The nanobody covered a patch of strands and loops on a PRC-barrel domain-containing protein from Methanobrevibacter, a surface where acidic side chains and lysines lay among exposed hydrophobic residues.

The target sequence was: MDMNDFLDMEVIDKEGQSIGKVDTVEFNEETGTINKIVIKLDKGIFSRAKETITFDQIKNIKDVVLLNIIVDMDK

The starting nanobody was: DVQLVESGGGLVQAGGSLRLSCAASGFTFSKYNMYWGRQAPGKGREWVSFISKRGSVTAYASSVKGRFTISRDNAKNTLYLQMNNLKPEDTALYYCAKRDDSRDTIGVYSWGQGTQVTVSS

Predicted structure:
Amino acid sequence: MDMNDFLDMEVIDKEGQSIGKVDTVEFNEETGTINKIVIKLDKGIFSRAKETITFDQIKNIKDVVLLNIIVDMDK
Amino acid sequence: DVQLVESGGGLVQAGGSLRLSCAASGFTFSKYNMYWGRQAPGKGREWVSFISKRGSVTAYASSVKGRFTISRDNAKNTLYLQMNNLKPEDTALYYCAKRDDSRDTIGVYSWGQGTQVTVSS
Repeated sequence: MDMNDFLDMEVIDKEGQSIGKVDTVEFNEETGTINKIVIKLDKGIFSRAKETITFDQIKNIKDVVLLNIIVDMDK
Repeated sequence: DVQLVESGGGLVQAGGSLRLSCAASGFTFSKYNMYWGRQAPGKGREWVSFISKRGSVTAYASSVKGRFTISRDNAKNTLYLQMNNLKPEDTALYYCAKRDDSRDTIGVYSWGQGTQVTVSS
């Protein structure tokens, strides 16, 4: 998968809650790896809310980003 | 026009099973991830289950994990929810959904009208 496939990918928490979509990534230039991903959150049609997810909070990336945590969408 | 039509609900005794279907039209079903949600009387909507467009990823709310199974048939444009060992707390209007965001919006979904599931004790 390339970066164009990853950006805007849907993000689901471990209980199947729809979180939002991948907005951008934080890159580690020393290791050539992605440290964090920034998620644009499903908080309403006018919301610009975002959340940062570290890679250890991701269970897998296939058709979607599946998290191994539960995200509190009410905060 | 996107249409999502749920069926298969009904009245069932606790411990019983139901299989819900969601017939999809008006969009390329195989290109969209799909969701089941539910809403009990007097409560907010909650997500129940998720399946990715190719079926490679599934997820479940903890309250239904081990009892419910989501599946899809992309050749028939149909989403399914097999519900086993039903409990009175599963009583709700069940609906399927897909994301329907625009370029300037997020968190917009197309929803079906839902199918009622009522579980008696």

Residues are numbered sequentially along each chain, not by an antibody convention. All structures, and all verdicts on whether a mutation helped binding, came from computation rather than experiment.

In the starting model, the nanobody's CDR1 met target E10, I12 and S18. CDR2 lay against the target loop from K62 to V64, framework residues touched target E15, Q17 and S18, and CDR3 reached across target K21, D42 and I45. Each mutant was made from, and compared with, the best design so far, called the parent. All mutations were in the nanobody.

The first mutant carried I106->P in CDR3, where the isoleucine had rested against target G20, K21, K40 and L41. It ranked about the same as the parent, which was kept. Proline left those residues and touched target I45 instead, suggesting that the original packing was replaceable.

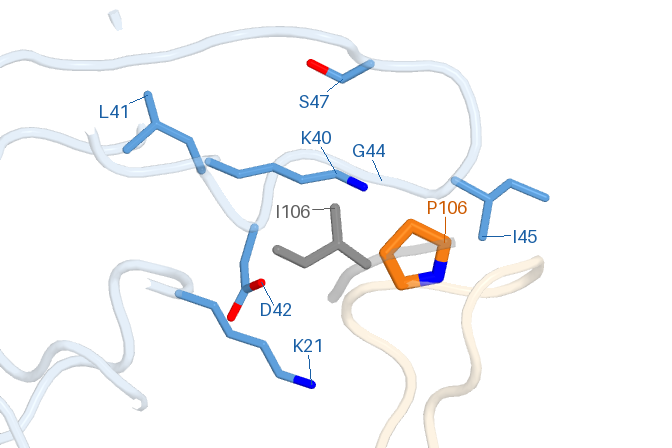
I106->P near target K21, K40, L41 and I45, with the old side chain gray, the new one orange and target residues blue. These views use one predicted model apiece and draw its polar contacts as dashes; the discussion ignores those that don't recur across predictions.

A59->Q lengthened a CDR2 residue that had only grazed target I12, D13, K14 and G16. Predicted binding was essentially unchanged, and the parent stayed. Glutamine lay against target I12, K14, G16 and L66, and nanobody S62 gained a backbone hydrogen bond to target E15. The cost of confining a flexible polar side chain may have offset the added contact.

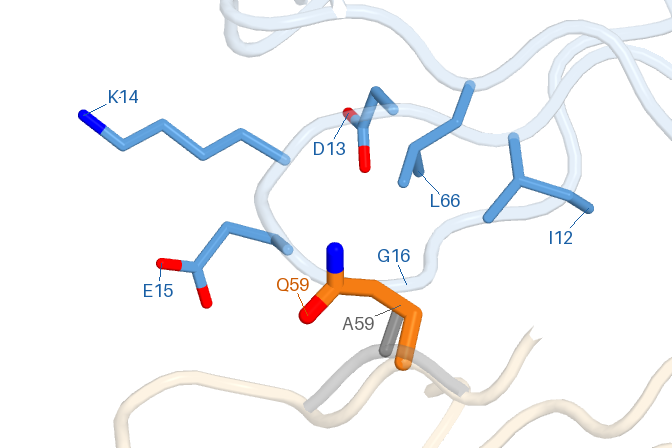
A59->Q beside target I12, K14, G16 and L66.

N33->M in CDR1 was combined with K53->V in CDR2. The asparagine had touched and hydrogen-bonded to target E10, while the lysine had leaned on target D63. This mutant ranked far worse and was discarded. It could not be placed reliably on the target. Methionine may have been too bulky beside E10, but the two mutations were not separated.

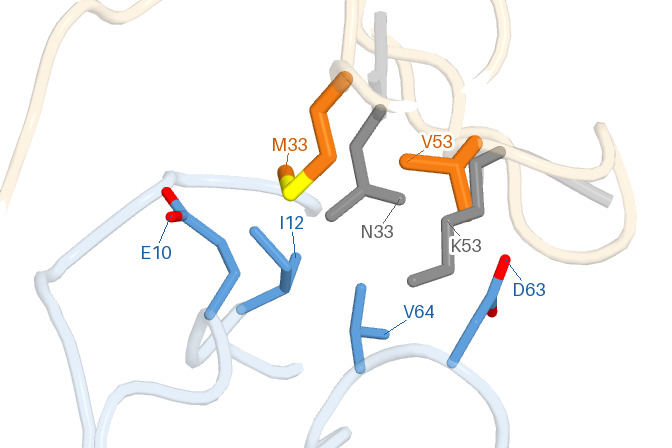
N33->M and K53->V with target E10, I12, D63 and V64.

G107->N added a side chain where the CDR3 backbone had hydrogen-bonded to target D42. The result was a poorer predicted binder, so glycine was retained. No dependable pose emerged. Glycine allows tight approaches and unusual backbone angles, and the loop may have needed one or the other.

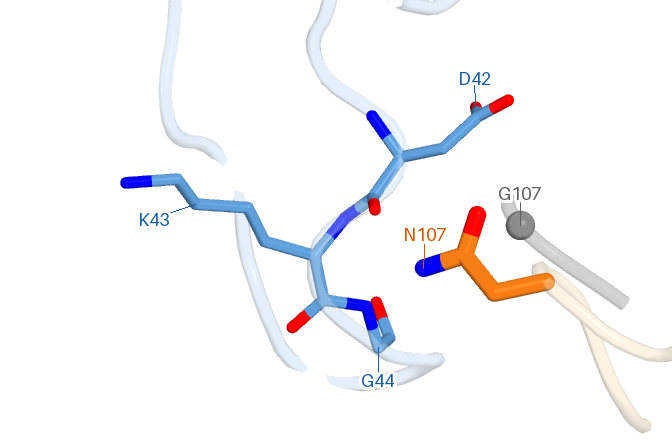
G107->N near target D42, K43 and G44.

The next mutant paired S56->N in CDR2 with I106->W. The serine had hydrogen-bonded to target D63, and the isoleucine had covered the patch around target K21 and K40. By the score it was level with the parent, and neither mutation was kept. Asparagine traded the hydrogen bond for contact with target K62, while tryptophan lay on target G20, K21 and D42 and bonded to the backbone of L41. Position 106 apparently accepted very different sizes.

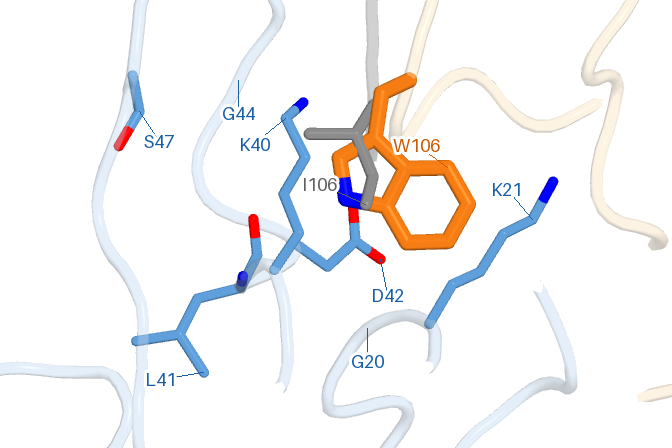
I106->W with target G20, K21, L41 and D42.

N33->E, made alone, replaced the CDR1 amide that had hydrogen-bonded to target E10. The mutant was far inferior by the score and was dropped. Its placement on the target was uncertain. A longer, negatively charged side chain probably crowded or repelled the carboxylate of E10.

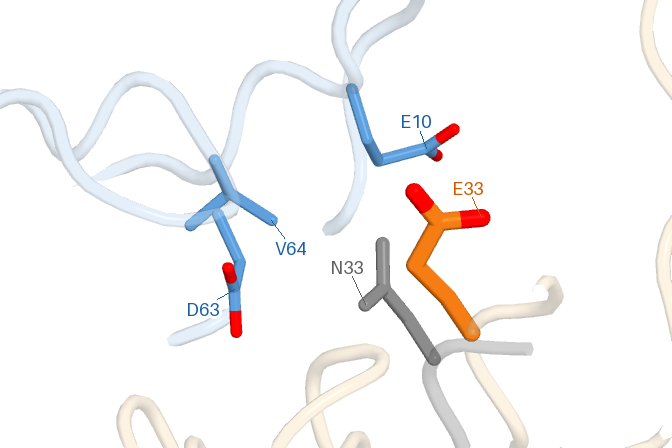
N33->E near target E10, D63 and V64.

N33->G removed that same partner of target E10, and came with R54->L in CDR2. The arginine had engaged target D63 through packing, a salt bridge and a backbone hydrogen bond. The pair ranked alongside the parent and was not adopted. Glycine scarcely reached E10, leucine kept only the backbone bond, and nanobody K53 gained a backbone bond to D63. Neither original side chain seemed indispensable, although one mutation could have compensated for the other.

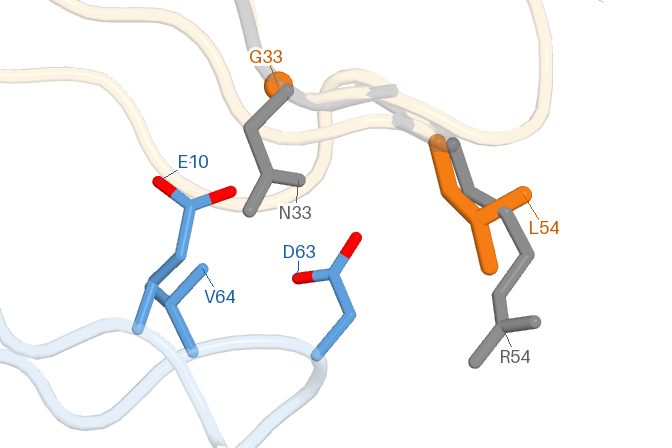
R54->L and N33->G with target E10, D63 and V64.

R54->K exchanged the arginine paired with target D63 for another basic residue. This mutant ranked better and became the parent. Lysine preserved the backbone hydrogen bond but lost the salt bridge and packing. Elsewhere, nanobody S52 stopped packing against D63, and nanobody R99 no longer sat near the like charge of target K21. Relief of that repulsion may have helped, but the local contacts did not explain the gain.

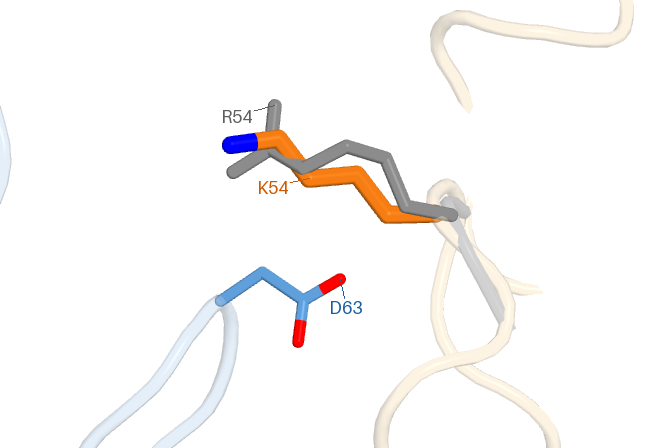
R54->K beside target D63.

Y35->D in CDR1 and F50->Y in CDR2 altered two aromatic residues that had flanked target I12. The tyrosine had also hydrogen-bonded to target E10 and S18, and the phenylalanine had touched target V64. A far poorer predicted binder resulted, and it was rejected. The model gave no trustworthy pose. Aspartate plausibly sacrificed ring packing while bringing negative charge near E10, though the new hydroxyl at position 50 could also have contributed.

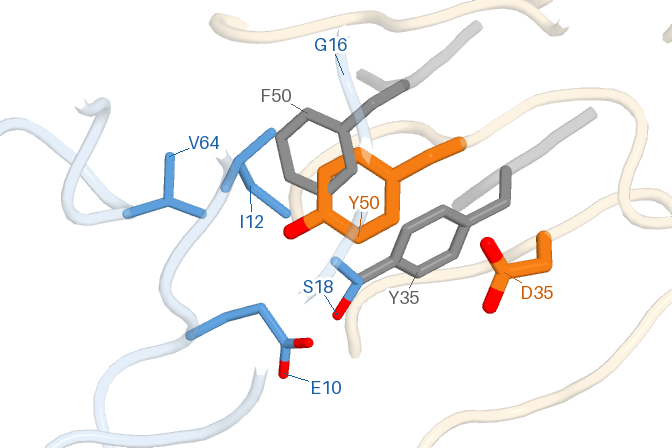
F50->Y and Y35->D among target E10, I12, S18 and V64.

In CDR3, T105->N was combined with I106->P. In this parent the threonine had touched target I45 and F46, and the isoleucine target G20, K21 and K40 through D42. The mutant ranked worse and was set aside. Proline met target I45, but asparagine only brushed it, nanobody V108 lost contact with it, and nanobody G107 lost its bond to D42. Since proline alone had been neutral in the earlier parent, suspicion fell on asparagine or the combination.

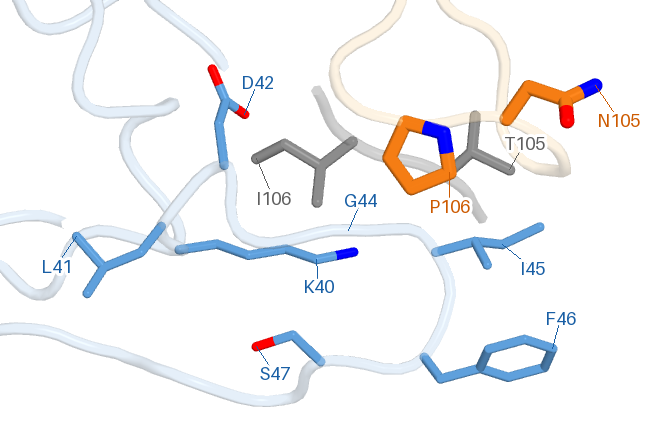
I106->P and T105->N near target K40, D42, I45 and F46.

I106->P was then paired with Y109->H, again replacing the isoleucine over target K21 and K40, along with a CDR3 tyrosine that had hydrogen-bonded to target S18 and D42. The mutant was superior by the score, and both mutations passed into the parent. Proline touched target I45, and histidine kept the bond to S18 alone. Nanobody T105 loosened from I45 and G107 lost its bond to D42, but nanobody D101 was no longer close to that acidic residue. Reduced repulsion may have outweighed the losses, although histidine was never tested alone.

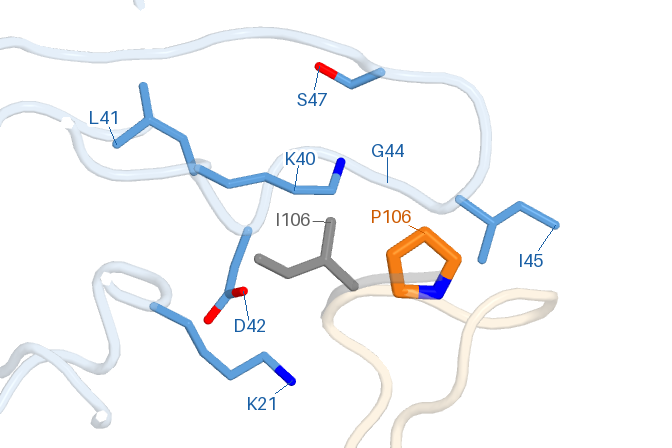
I106->P with target K21, K40, D42 and I45.

Y32->N changed a CDR1 residue with no persistent target contact, and the accompanying T105->R changed one that now only skimmed target I45. Together they gave a better predicted binder, which became the parent. Asparagine still made no lasting contact, and arginine was just as marginal against I45. The contacts did not account for the improvement, and neither mutation could be credited separately.

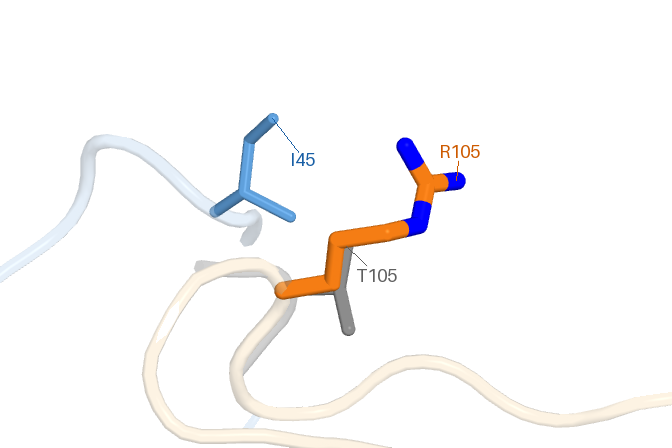
T105->R beside target I45.

F50->I put a branched aliphatic side chain in place of the CDR2 ring that had rested on target I12 and V64. The ranking hardly moved, and phenylalanine stayed. Isoleucine held on to I12, while nanobody S52 took up contact with V64 and nanobody K53 and S62 gained backbone hydrogen bonds. These adjustments may have made up for the smaller hydrophobic group.

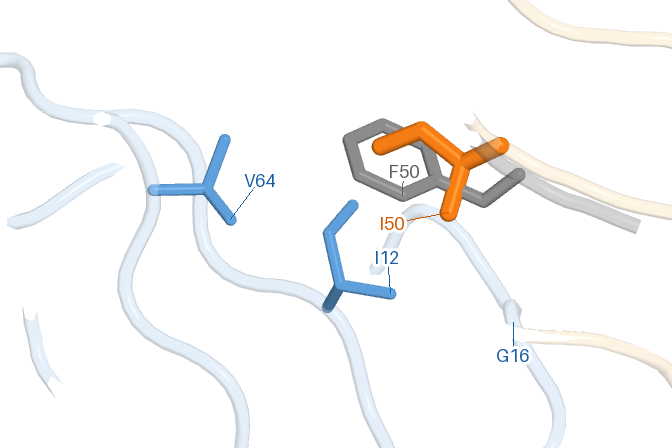
F50->I with target I12, G16 and V64.

R103->P and H109->K both fell in CDR3. The arginine had made no regular contact with the target, whereas the histidine had hydrogen-bonded to target S18. This mutant was inferior by the score and was not retained. Neither new residue found a steady partner. Nanobody N33 and W47 lost packing against target E10 and S18, respectively, and nanobody A61 lost its backbone bond to target E15. Losing the S18 hydrogen bond may have loosened the interface, or proline may have distorted the loop.

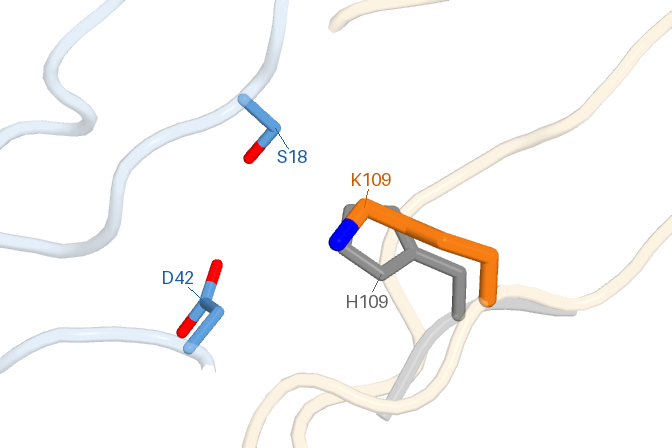
H109->K near target S18 and D42.

K53->Y replaced the CDR2 lysine that had lain against target D63. The mutant was an equivalent predicted binder, leaving the parent in place. Tyrosine touched D63 too, as did nanobody S52, and nanobody R99 gained a hydrogen bond to the backbone of target G20. Positive charge therefore seemed unnecessary at position 53.

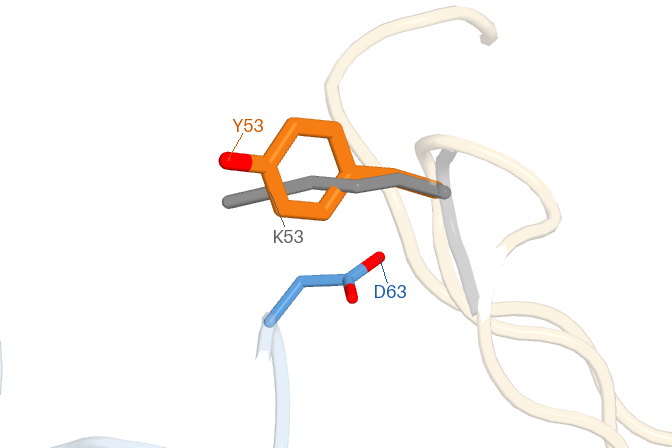
K53->Y beside target D63.

N33->D in CDR1 came with S52->P in CDR2, replacing residues that had hydrogen-bonded to target E10 and D63, respectively. The pair ranked far worse and was discarded. No convincing bound arrangement was found. Aspartate probably repelled E10, in keeping with the earlier glutamate result, but proline also removed a hydroxyl and may have bent CDR2.

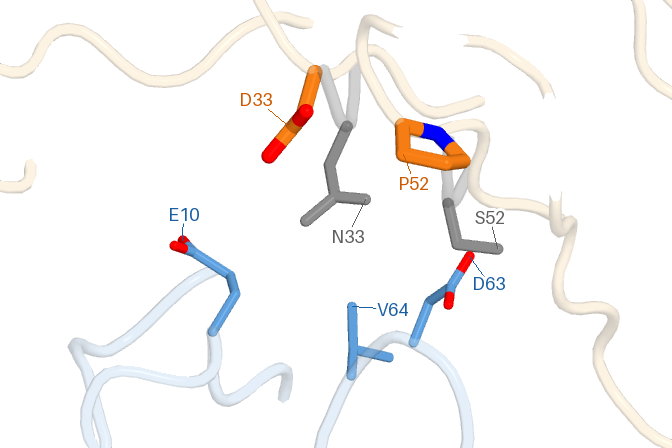
N33->D and S52->P with target E10, D63 and V64.

K54->D reversed the charge of the residue whose backbone had bonded to target D63, while H109->A removed the ring that had bonded to target S18. By the score the mutant was far inferior, and the parent stood. Its pose was unresolved. Repulsion from D63 and loss of the S18 bond were both plausible causes.

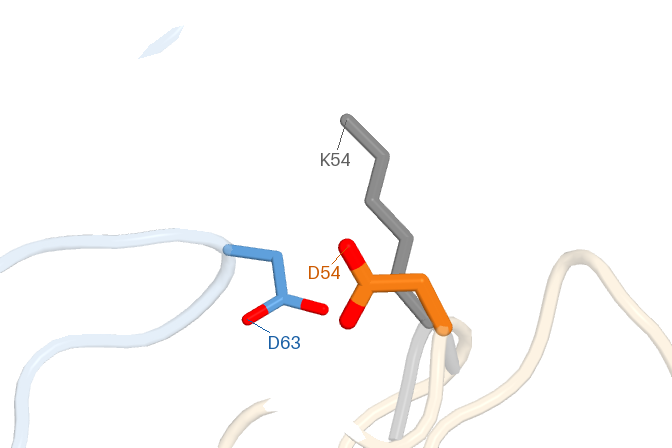
K54->D near target D63, with the mutant laid onto the parent's pose.

D101->G and P106->G stripped two side chains from CDR3. The aspartate had formed a salt bridge with target K21, and the proline had nestled against target K40 and I45. This was a much poorer predicted binder and was not carried forward. It had no reliable position on the target. Besides removing those contacts, two glycines may have left the loop too flexible.

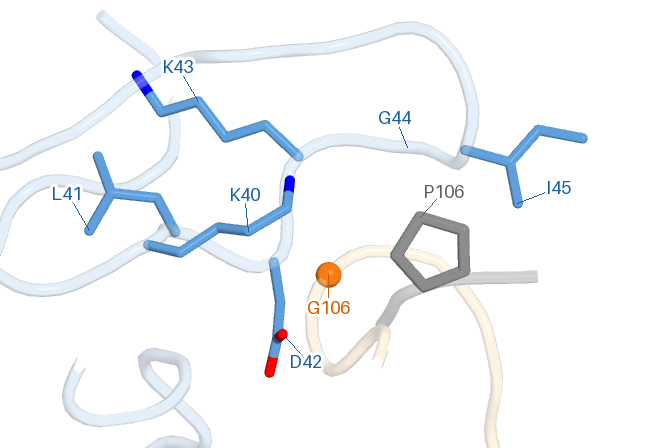
P106->G near target K40, D42 and I45, with the mutant laid onto the parent's pose.

Y35->T was combined with A59->N. The tyrosine had bonded to target E10 and S18 and packed against I12 and S18, while the alanine had lightly touched target I12 through G16 and L66. The mutant ranked far worse and was rejected. The nanobody shifted, leaving threonine just within reach of target E15. Asparagine bonded to target K59 and the backbone of K14 and touched L66, but nanobody N33 lost its packing on E10, and nanobody W47 moved from target Q17 and S18 to E15. Loss of the tyrosine was the likelier cause, since glutamine had been tolerated at nanobody position 59, though neither mutation was isolated.

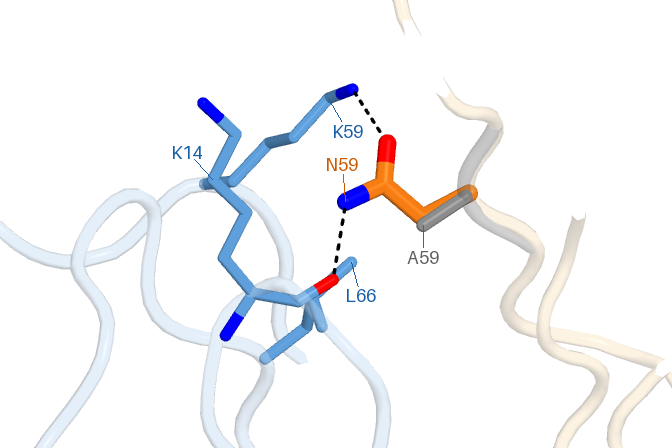
A59->N with target K14, K59 and L66, with the parent laid onto the new pose.

The best design overall carried Y32->N, R54->K, T105->R, I106->P and Y109->H. It ranked far better than the starting nanobody, and its interface was predicted with confidence.

Its sequence was: DVQLVESGGGLVQAGGSLRLSCAASGFTFSKNNMYWGRQAPGKGREWVSFISKKGSVTAYASSVKGRFTISRDNAKNTLYLQMNNLKPEDTALYYCAKRDDSRDRPGVHSWGQGTQVTVSS

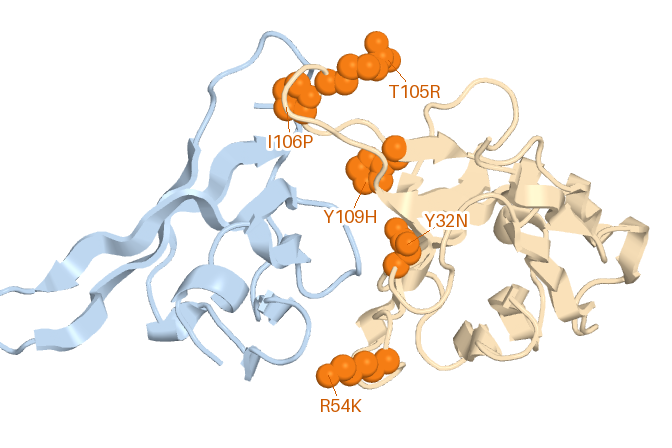
The final complex, with the target pale blue, the nanobody pale orange and side chains that differ from the start as orange spheres.

Taken together, the predictions favored a binder that satisfied target E10 and S18 while covering target I12. On the nanobody, that meant tyrosine at 35, a small uncharged residue at 33, a hydrophobic residue at 50 and a hydrogen-bonding ring such as histidine at 109. Nanobody R99 formed salt bridges with target E10 and D42, and nanobody W47, V57, A61 and S62 extended the interface, but none of these was varied.

Around target D63, the favored CDR2 offered serine hydroxyls at 52 and 56 and a backbone hydrogen bond at 54, where lysine outranked arginine. The favored CDR3 kept aspartate at 101 opposite target K21 and glycine at 107, and accepted isoleucine, proline or tryptophan at 106. Asparagine at 32 and arginine at 105 were favored as a pair, for no evident reason. Extra contacts did not by themselves improve predicted binding. The predictions disfavored an acidic residue at 33 and, on the less certain evidence of double mutants, acids at 35 or 54, loss of the rings at 35 or 109, and glycines at both 101 and 106.